Designing an antibody Fv against an Arm DNA-binding domain

This site asks a binder to cover a hydrophobic patch, where a helix meets a strand, while also satisfying the acidic and basic side chains that lie close together around it. The target is an Arm DNA-binding domain-containing protein from Pseudomonadota. Nothing here has been assayed: the structures and all effects on binding are computed predictions.

Target sequence: MLNDAKLRGAKPRDKAYKLTDSHRLYLEVKPSGGKLWRWNYSYDGKQKSMNFGIYPMVSLLDARTKRDEAYAVLC

Starting Fv: VH: EVQLQQSGTVLARPGASVKMSCKASGYILTSDFIHWVKQRPGQGLEWIGTIQLLSRDTSYNQKFKGKAKLTAVTSASTAYMEVSSLTNEDSAVYYCTRLDVIGGLWYIYWGQGTSVTVSS VL: DVLMTQTPLSLPVSLGDQASISCRSSQSLPVILGHQYIEWYLQKPGQSPKLLIYKASNRASGVPDRFSGSGSGTDFTLKISRVEAEDLGVYYCFQLSGDKTFGGGTKLEIK

Predicted structure:
Amino acid sequence: MLNDAKLRGAKPRDKAYKLTDSHRLYLEVKPSGGKLWRWNYSYDGKQKSMNFGIYPMVSLLDARTKRDEAYAVLC
Amino acid sequence: EVQLQQSGTVLARPGASVKMSCKASGYILTSDFIHWVKQRPGQGLEWIGTIQLLSRDTSYNQKFKGKAKLTAVTSASTAYMEVSSLTNEDSAVYYCTRLDVIGGLWYIYWGQGTSVTVSS
Amino acid sequence: DVLMTQTPLSLPVSLGDQASISCRSSQSLPVILGHQYIEWYLQKPGQSPKLLIYKASNRASGVPDRFSGSGSGTDFTLKISRVEAEDLGVYYCFQLSGDKTFGGGTKLEIK
């Protein structure tokens, strides 16, 4: 489970990396320092990913809310 | 001020098809689901299905599979619903709706509705 | 299929009364991250529905605090502490946890 301290403290690395929350939600930390919310799901047997926007403009609560809606709609 | 703009009233004959539109204000690159809801005159609400504008992935109420087809043009922020093999039971107002989340709060916008009348 | 049974069908009130509307699901609704996905809507004549409550108990933005939602499992309630003229119309519950279904509606009207 993520919290705001982990999100704010995440520093860029040479390659993009993930900070995982629950139910397939994660924050992608790009080398540029950008922090992008993503959600992994399956549709028609294919693995797919949604973009929920950029932290901190999209907060942890906002991203979890978007995940919850997407889960309810697609699963 | 209008967040969802729906296409105009349709008068159709039995057996025909109708395709209606729902245009969202602005262009959204994140998750944005457009839900479709049916309301027959003097009756309650029925959920038809949903489409994600970016991916065009769909989820349908089983009752409406084969009756309704959801599509979207992502670059135009427009969802479409086609209702086929029209009967009197398809005479209804059809709404589109979308969720927006700002600061953890839900904002659900509804279009004004598209009235469809099926008559011989 | 999850059925949503809404009672009463009609609820006559005087202005200033407390109103209580019930929605019962045919199956227990899942709890996902502490929430059950029940929404309440008000539809006034000639208008699109308007969201009042989401996730069973959260008021939507701009909704007065006289509206409250509660419940869990199969039983959910919308309460209006003091009914105003602007509250009249048809109320719908909606569950989003499975096969997305609306309740049959409750007409809130003046005695």

Numbering is sequential along each chain, not an antibody scheme. Binder residues are marked VH or VL, and unmarked residues belong to the target. Each design is made from the incumbent, the best so far, beginning with the starting Fv.

1. This design combines VH Asp57Tyr, VH Gly104His and VH Trp106His. In CDR-H2, the aspartate forms a salt bridge with Lys48, hydrogen-bonds to Tyr41 and rests against Tyr43. In CDR-H3, the glycine backbone hydrogen-bonds to Asp62 and the tryptophan covers Thr65. With these mutations, predicted binding appears greatly diminished. No reliable pose emerges. Losing the salt bridge is a plausible cause, though the changes cannot be separated.

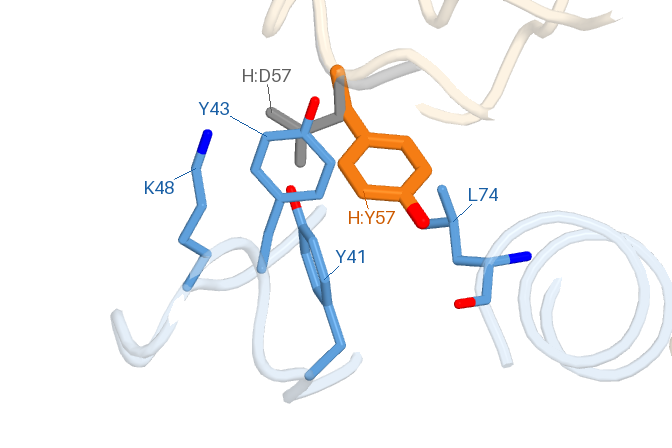
VH Asp57Tyr overlaid on the earlier pose near Tyr41, Tyr43 and Lys48, with the old side chain gray, the new one orange and target residues blue. The close-ups each come from a single predicted structure, whose polar contacts are dashed; the text goes by what most predictions agree on, which may be fewer bonds.

2. VH Asp57Tyr, replacing the partner of Lys48, now comes with VL Leu96Phe and VL Ser97Asp in CDR-L3. The leucine grazes Ala72 and the serine has no consistent contact. Against the incumbent, this variant loses heavily on predicted affinity. Its placement is uncertain, and suspicion falls on the mutation shared with design 1.

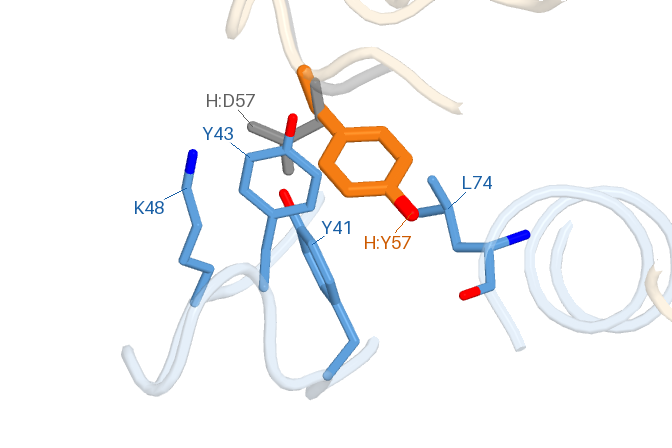
VH Asp57Tyr overlaid on the earlier pose, with Tyr41, Tyr43, Lys48 and Leu74.

3. VH Ser31Tyr alone enlarges a CDR-H1 residue that lies against Phe52. The modelled interaction suffers. There is no dependable pose to inspect, but an aromatic ring may need more room than this spot offers.

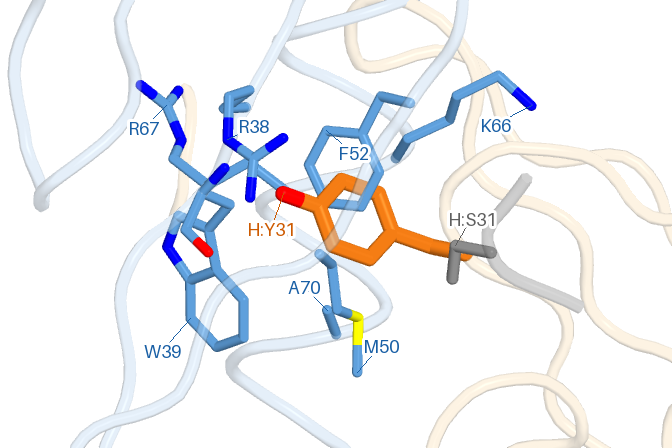
VH Ser31Tyr overlaid on the earlier pose, with neighbours including Met50, Phe52 and Lys66.

4. VH Ser31Tyr, beside Phe52, is joined by VH Ser59Tyr and VL Leu33Gln. VH Ser59 in CDR-H2 hydrogen-bonds to the Val73 backbone, and VL Leu33 in CDR-L1 contacts His23, Arg67 and Asp68. If these mutations are made, binding is predicted to be poorer. The complex is again ill defined. VH Ser31Tyr could account for that alone, so we learn little about the others.

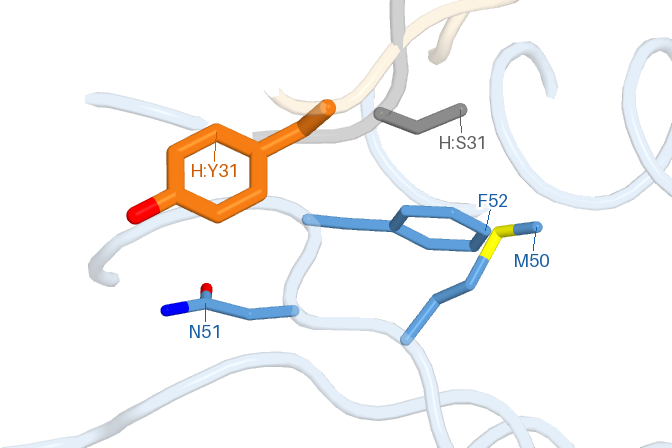
VH Ser31Tyr overlaid on the earlier pose beside Met50, Asn51 and Phe52.

5. VH Tyr107Phe removes a hydroxyl from a CDR-H3 residue with no lasting target contact. Once it is introduced, the computed interaction persists essentially unaltered, and the incumbent stays. Phenylalanine does not engage the target either, which probably explains the indifference.

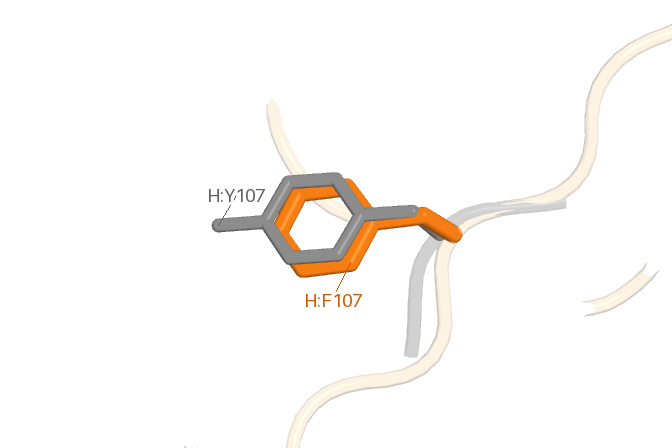
VH Tyr107Phe, with no target residue near enough to draw.

6. VH Gln52Asn shortens a CDR-H2 amide side chain that leans on Met50. The predicted binding outlook is positive, and this becomes the incumbent. Asparagine still leans on Met50, so the contacts do not explain the gain.

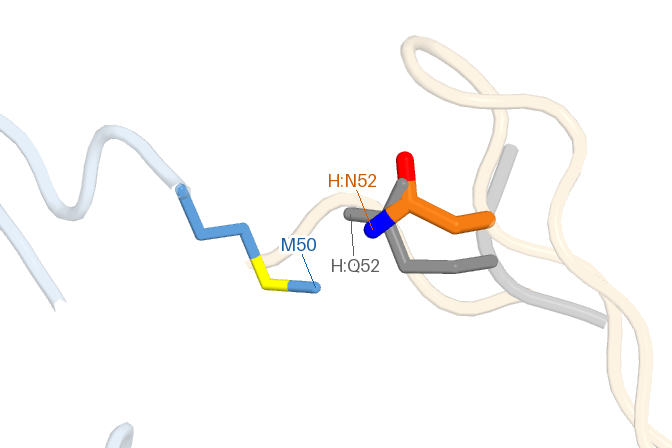
VH Gln52Asn next to Met50.

7. VL Leu33Asp and VL Tyr37Asn both alter CDR-L1. In the incumbent, the leucine touches His23, Arg67, Asp68 and Tyr71, while the tyrosine lies against Asp68 and hydrogen-bonds to it. In their presence, predicted binding appears enhanced, and both are carried forward. VL Asp33 forms a salt bridge with Arg67, VL Asn37 makes no regular contact, and VH His35 now meets Glu69. Pairing the arginine with an opposite charge may be worth more than nonpolar contact, although neither mutation is tested alone.

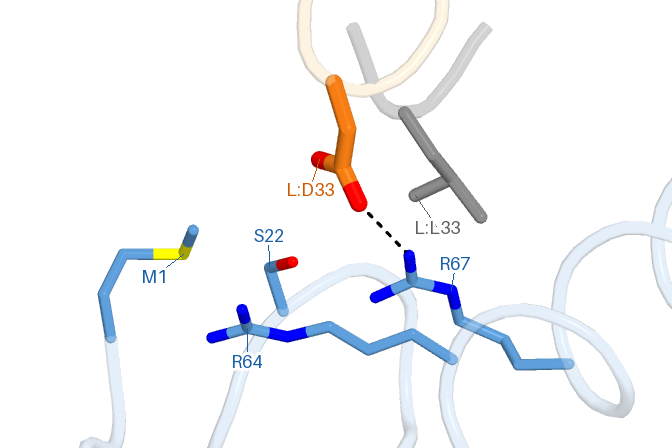
VL Leu33Asp near Arg64 and Arg67, with the old binder overlaid on the new pose.

8. VH Ser31Thr adds a methyl group to the serine that contacts Phe52. Against the incumbent, it loses on computed affinity. Threonine only brushes Lys66 and Glu69, and VH His35 loses its packing against Glu69. Taken with the tyrosine result, this suggests that even modest extra bulk disturbs the fit.

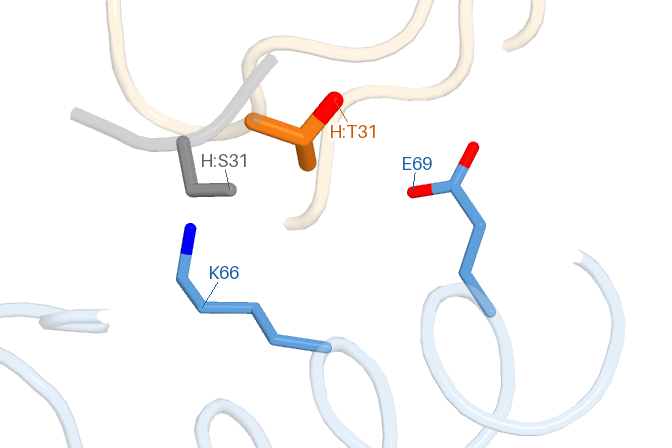
VH Ser31Thr near Lys66 and Glu69, with the old binder overlaid on the new pose.

9. VH Asp57Ser, VH Gly104Leu and VL Leu96Tyr replace, respectively, the partner of Tyr41, Tyr43 and Lys48, the glycine bonded to Asp62, and the leucine grazing Ala72. The predicted interaction suffers badly, leaving no trustworthy pose. Serine is small, so if VH position 57 is responsible, lost charge fits both substitutions there better than crowding does.

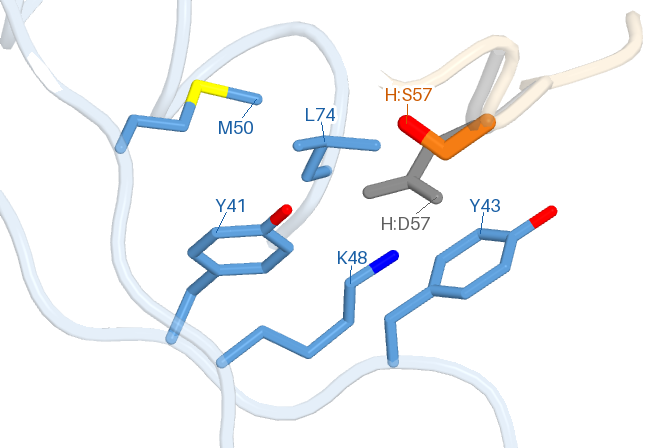
VH Asp57Ser overlaid on the earlier pose near Tyr41, Tyr43 and Lys48.

10. VH Gly103Arg changes a CDR-H3 glycine whose backbone hydrogen-bonds to Asp62, and VL Asn37Tyr reverts the disengaged asparagine. If both are made, binding is expected to be poorer. Arginine keeps the backbone bond but gains no salt bridge. Tyrosine recovers its Asp68 contacts, while VH His35 stops packing against Glu69. That mirrors design 7, hinting that the tyrosine carries a cost elsewhere, though the arginine may also contribute.

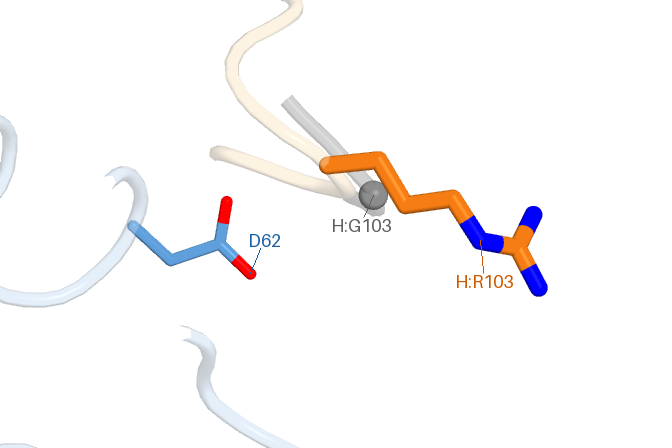
VH Gly103Arg beside Asp62.

11. VH Asp57Tyr, at the Lys48 salt bridge, is paired with VH Val101Ile, which enlarges a CDR-H3 valine resting on Asp62 and Thr65. Once they are introduced, the modelled interaction weakens sharply, and no clear pose results. Every design lacking VH Asp57 has fared this way despite different companions, which is strong if indirect evidence that it matters.

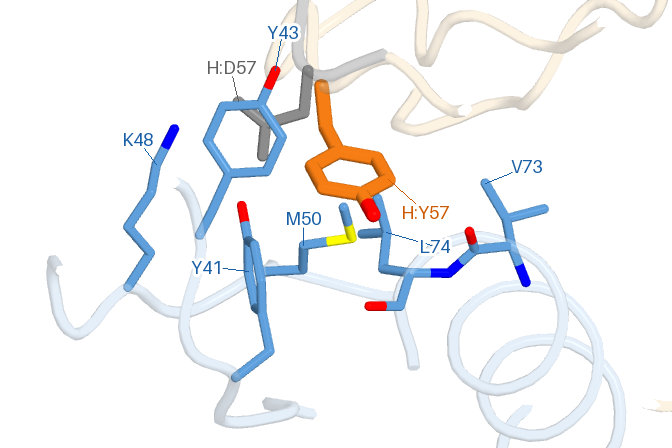
VH Asp57Tyr overlaid on the earlier pose, with neighbours including Tyr41, Tyr43 and Lys48.

12. VH Phe33Tyr adds a hydroxyl to the CDR-H1 ring nestled among Met50, Glu69, Ala70, Val73 and Leu74, while VL Asp33Asn neutralizes the partner of Arg67. The predicted binding outlook is strongly negative, and the Fv cannot be placed reliably. Burying a hydroxyl in a largely nonpolar pocket could be costly, as could losing the salt bridge.

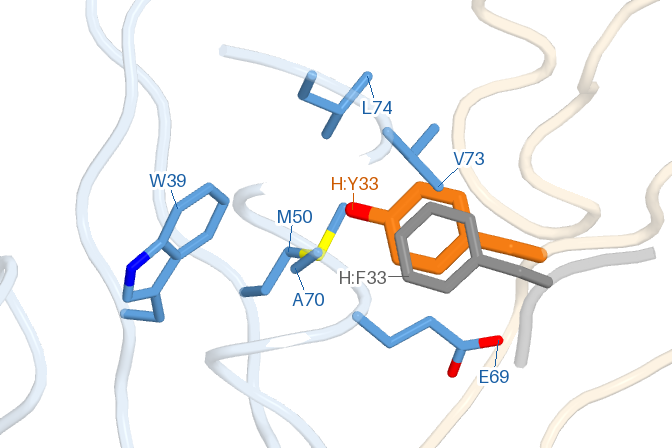
VH Phe33Tyr overlaid on the earlier pose among Met50, Ala70, Val73 and Leu74.

13. VH Gly104Glu replaces the glycine bonded to Asp62, and VL Ile32Leu reshapes a CDR-L1 residue that now only skims Asp68. With this pair, computed binding appears much diminished. No convincing pose is found. Glutamate would bring bulk and a like charge toward Asp62, making it the likelier culprit.

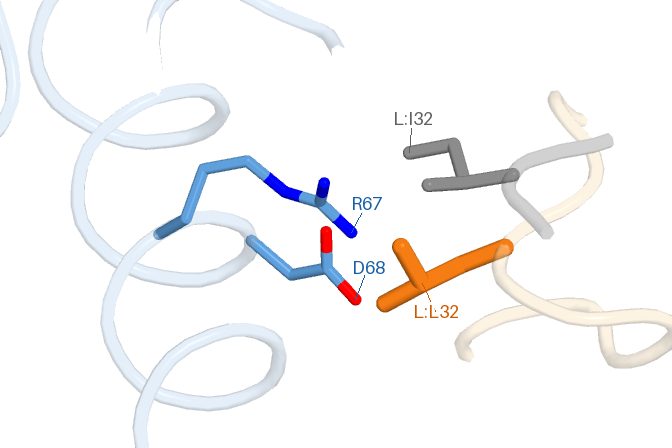
VL Ile32Leu overlaid on the earlier pose beside Arg67 and Asp68.

14. VH Leu99Gly and VH Val101Ile alter CDR-H3, where the leucine contacts Glu69 and the valine contacts Asp62 and Thr65. Against the incumbent, the variant loses by a wide margin on predicted affinity. The pose shifts, neither new residue holds a contact, VH Phe33 leaves Met50, and VH His35 loses its hydrogen bond and packing with Glu69. The original pair probably helps seat the Fv along the helix.

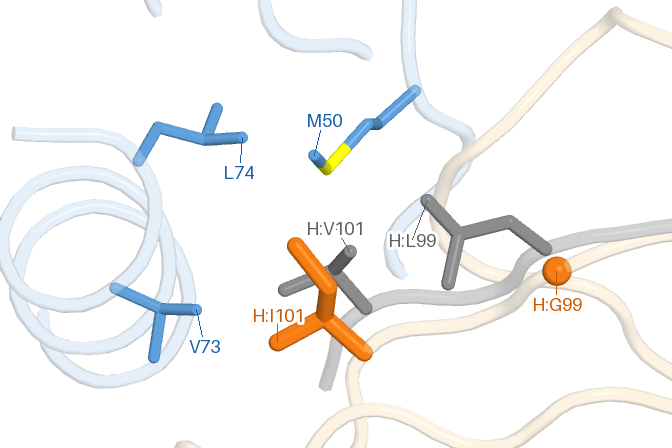
VH Leu99Gly and VH Val101Ile with Met50, Val73 and Leu74, the old binder overlaid on the new pose.

15. VH Ser31Gly and VH Asn52His change residues touching Phe52 and Met50, respectively. The modelled interaction is about the same, so the incumbent stays. Glycine makes no persistent contact, and histidine keeps the one with Met50. Unless the effects cancel, VH position 31 seems to tolerate shrinking better than growing.

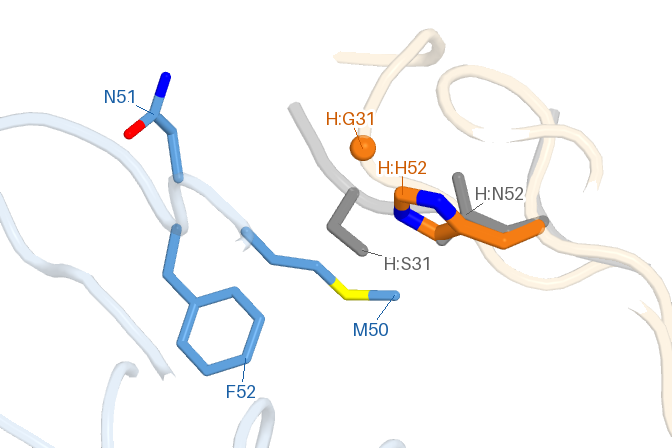
VH Ser31Gly and VH Asn52His beside Met50, Asn51 and Phe52.

16. VH Trp106Tyr, VL Ile32Leu and VL Leu96Phe change the tryptophan on Thr65 and the residues that just reach Asp68 and Ala72. If all are made, binding is predicted to be better, and this becomes the incumbent. VH Tyr106 still covers Thr65, VL Leu32 settles against His23 and Asp68, and VL Phe96 rests on Ala72. VL Asp33 also gains contact with Arg64, and VL Lys55 hydrogen-bonds to Thr65. Filling out marginal contacts plausibly helps, though no single mutation can claim the credit. Both VL mutations are acceptable here, which points to their companions as the trouble in designs 2 and 13.

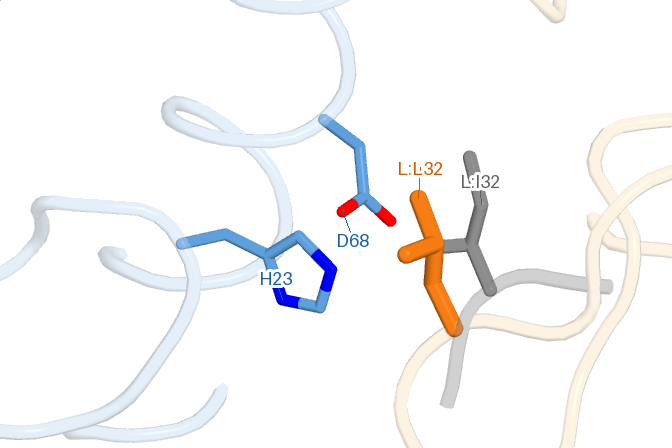
VL Ile32Leu beside His23 and Asp68.

Design 16 is the best overall, with predicted binding far better than the start. It carries VH Gln52Asn and VH Trp106Tyr, plus VL Ile32Leu, VL Leu33Asp, VL Tyr37Asn and VL Leu96Phe, and its interface is modelled with confidence.

Final Fv: VH: EVQLQQSGTVLARPGASVKMSCKASGYILTSDFIHWVKQRPGQGLEWIGTINLLSRDTSYNQKFKGKAKLTAVTSASTAYMEVSSLTNEDSAVYYCTRLDVIGGLYYIYWGQGTSVTVSS VL: DVLMTQTPLSLPVSLGDQASISCRSSQSLPVLDGHQNIEWYLQKPGQSPKLLIYKASNRASGVPDRFSGSGSGTDFTLKISRVEAEDLGVYYCFQFSGDKTFGGGTKLEIK

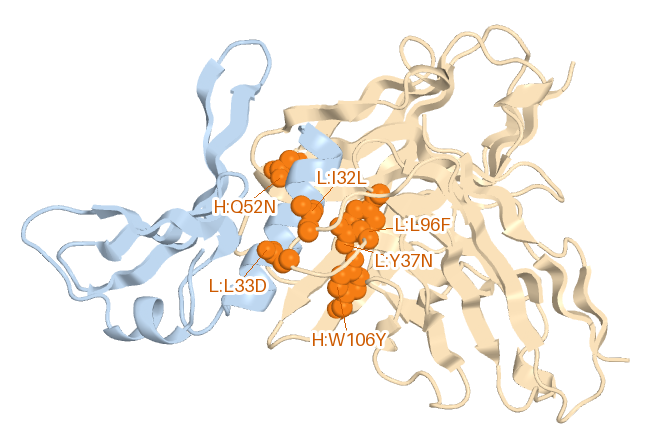
The whole final complex, with the target pale blue, the binder pale orange and side chains that differ from the start as orange spheres.

The predictions favor a nonpolar core flanked by acidic anchors. VH Phe33 occupies the patch around Met50, Ala70, Val73 and Leu74, while aliphatic VH Leu99 and VH Val101 lie along the helix. VH Asp57 pairs with Lys48 and engages Tyr41 and Tyr43, and VL Asp33 pairs with Arg64 and Arg67 despite the like charge of nearby Asp68. Hydrogen bonds from VH His35 to Glu69 and from the VH Gly104 backbone to Asp62 support this arrangement. Around it, the predictions favor asparagine at VH 52 and, as a set, tyrosine at VH 106, leucine at VL 32 and phenylalanine at VL 96.

They argue against anything larger than serine at VH 31. On the less direct evidence of combined mutations, they also disfavor neutralizing either aspartate, adding a hydroxyl to VH Phe33, stripping the side chain from VH Leu99, or giving one to VH Gly104.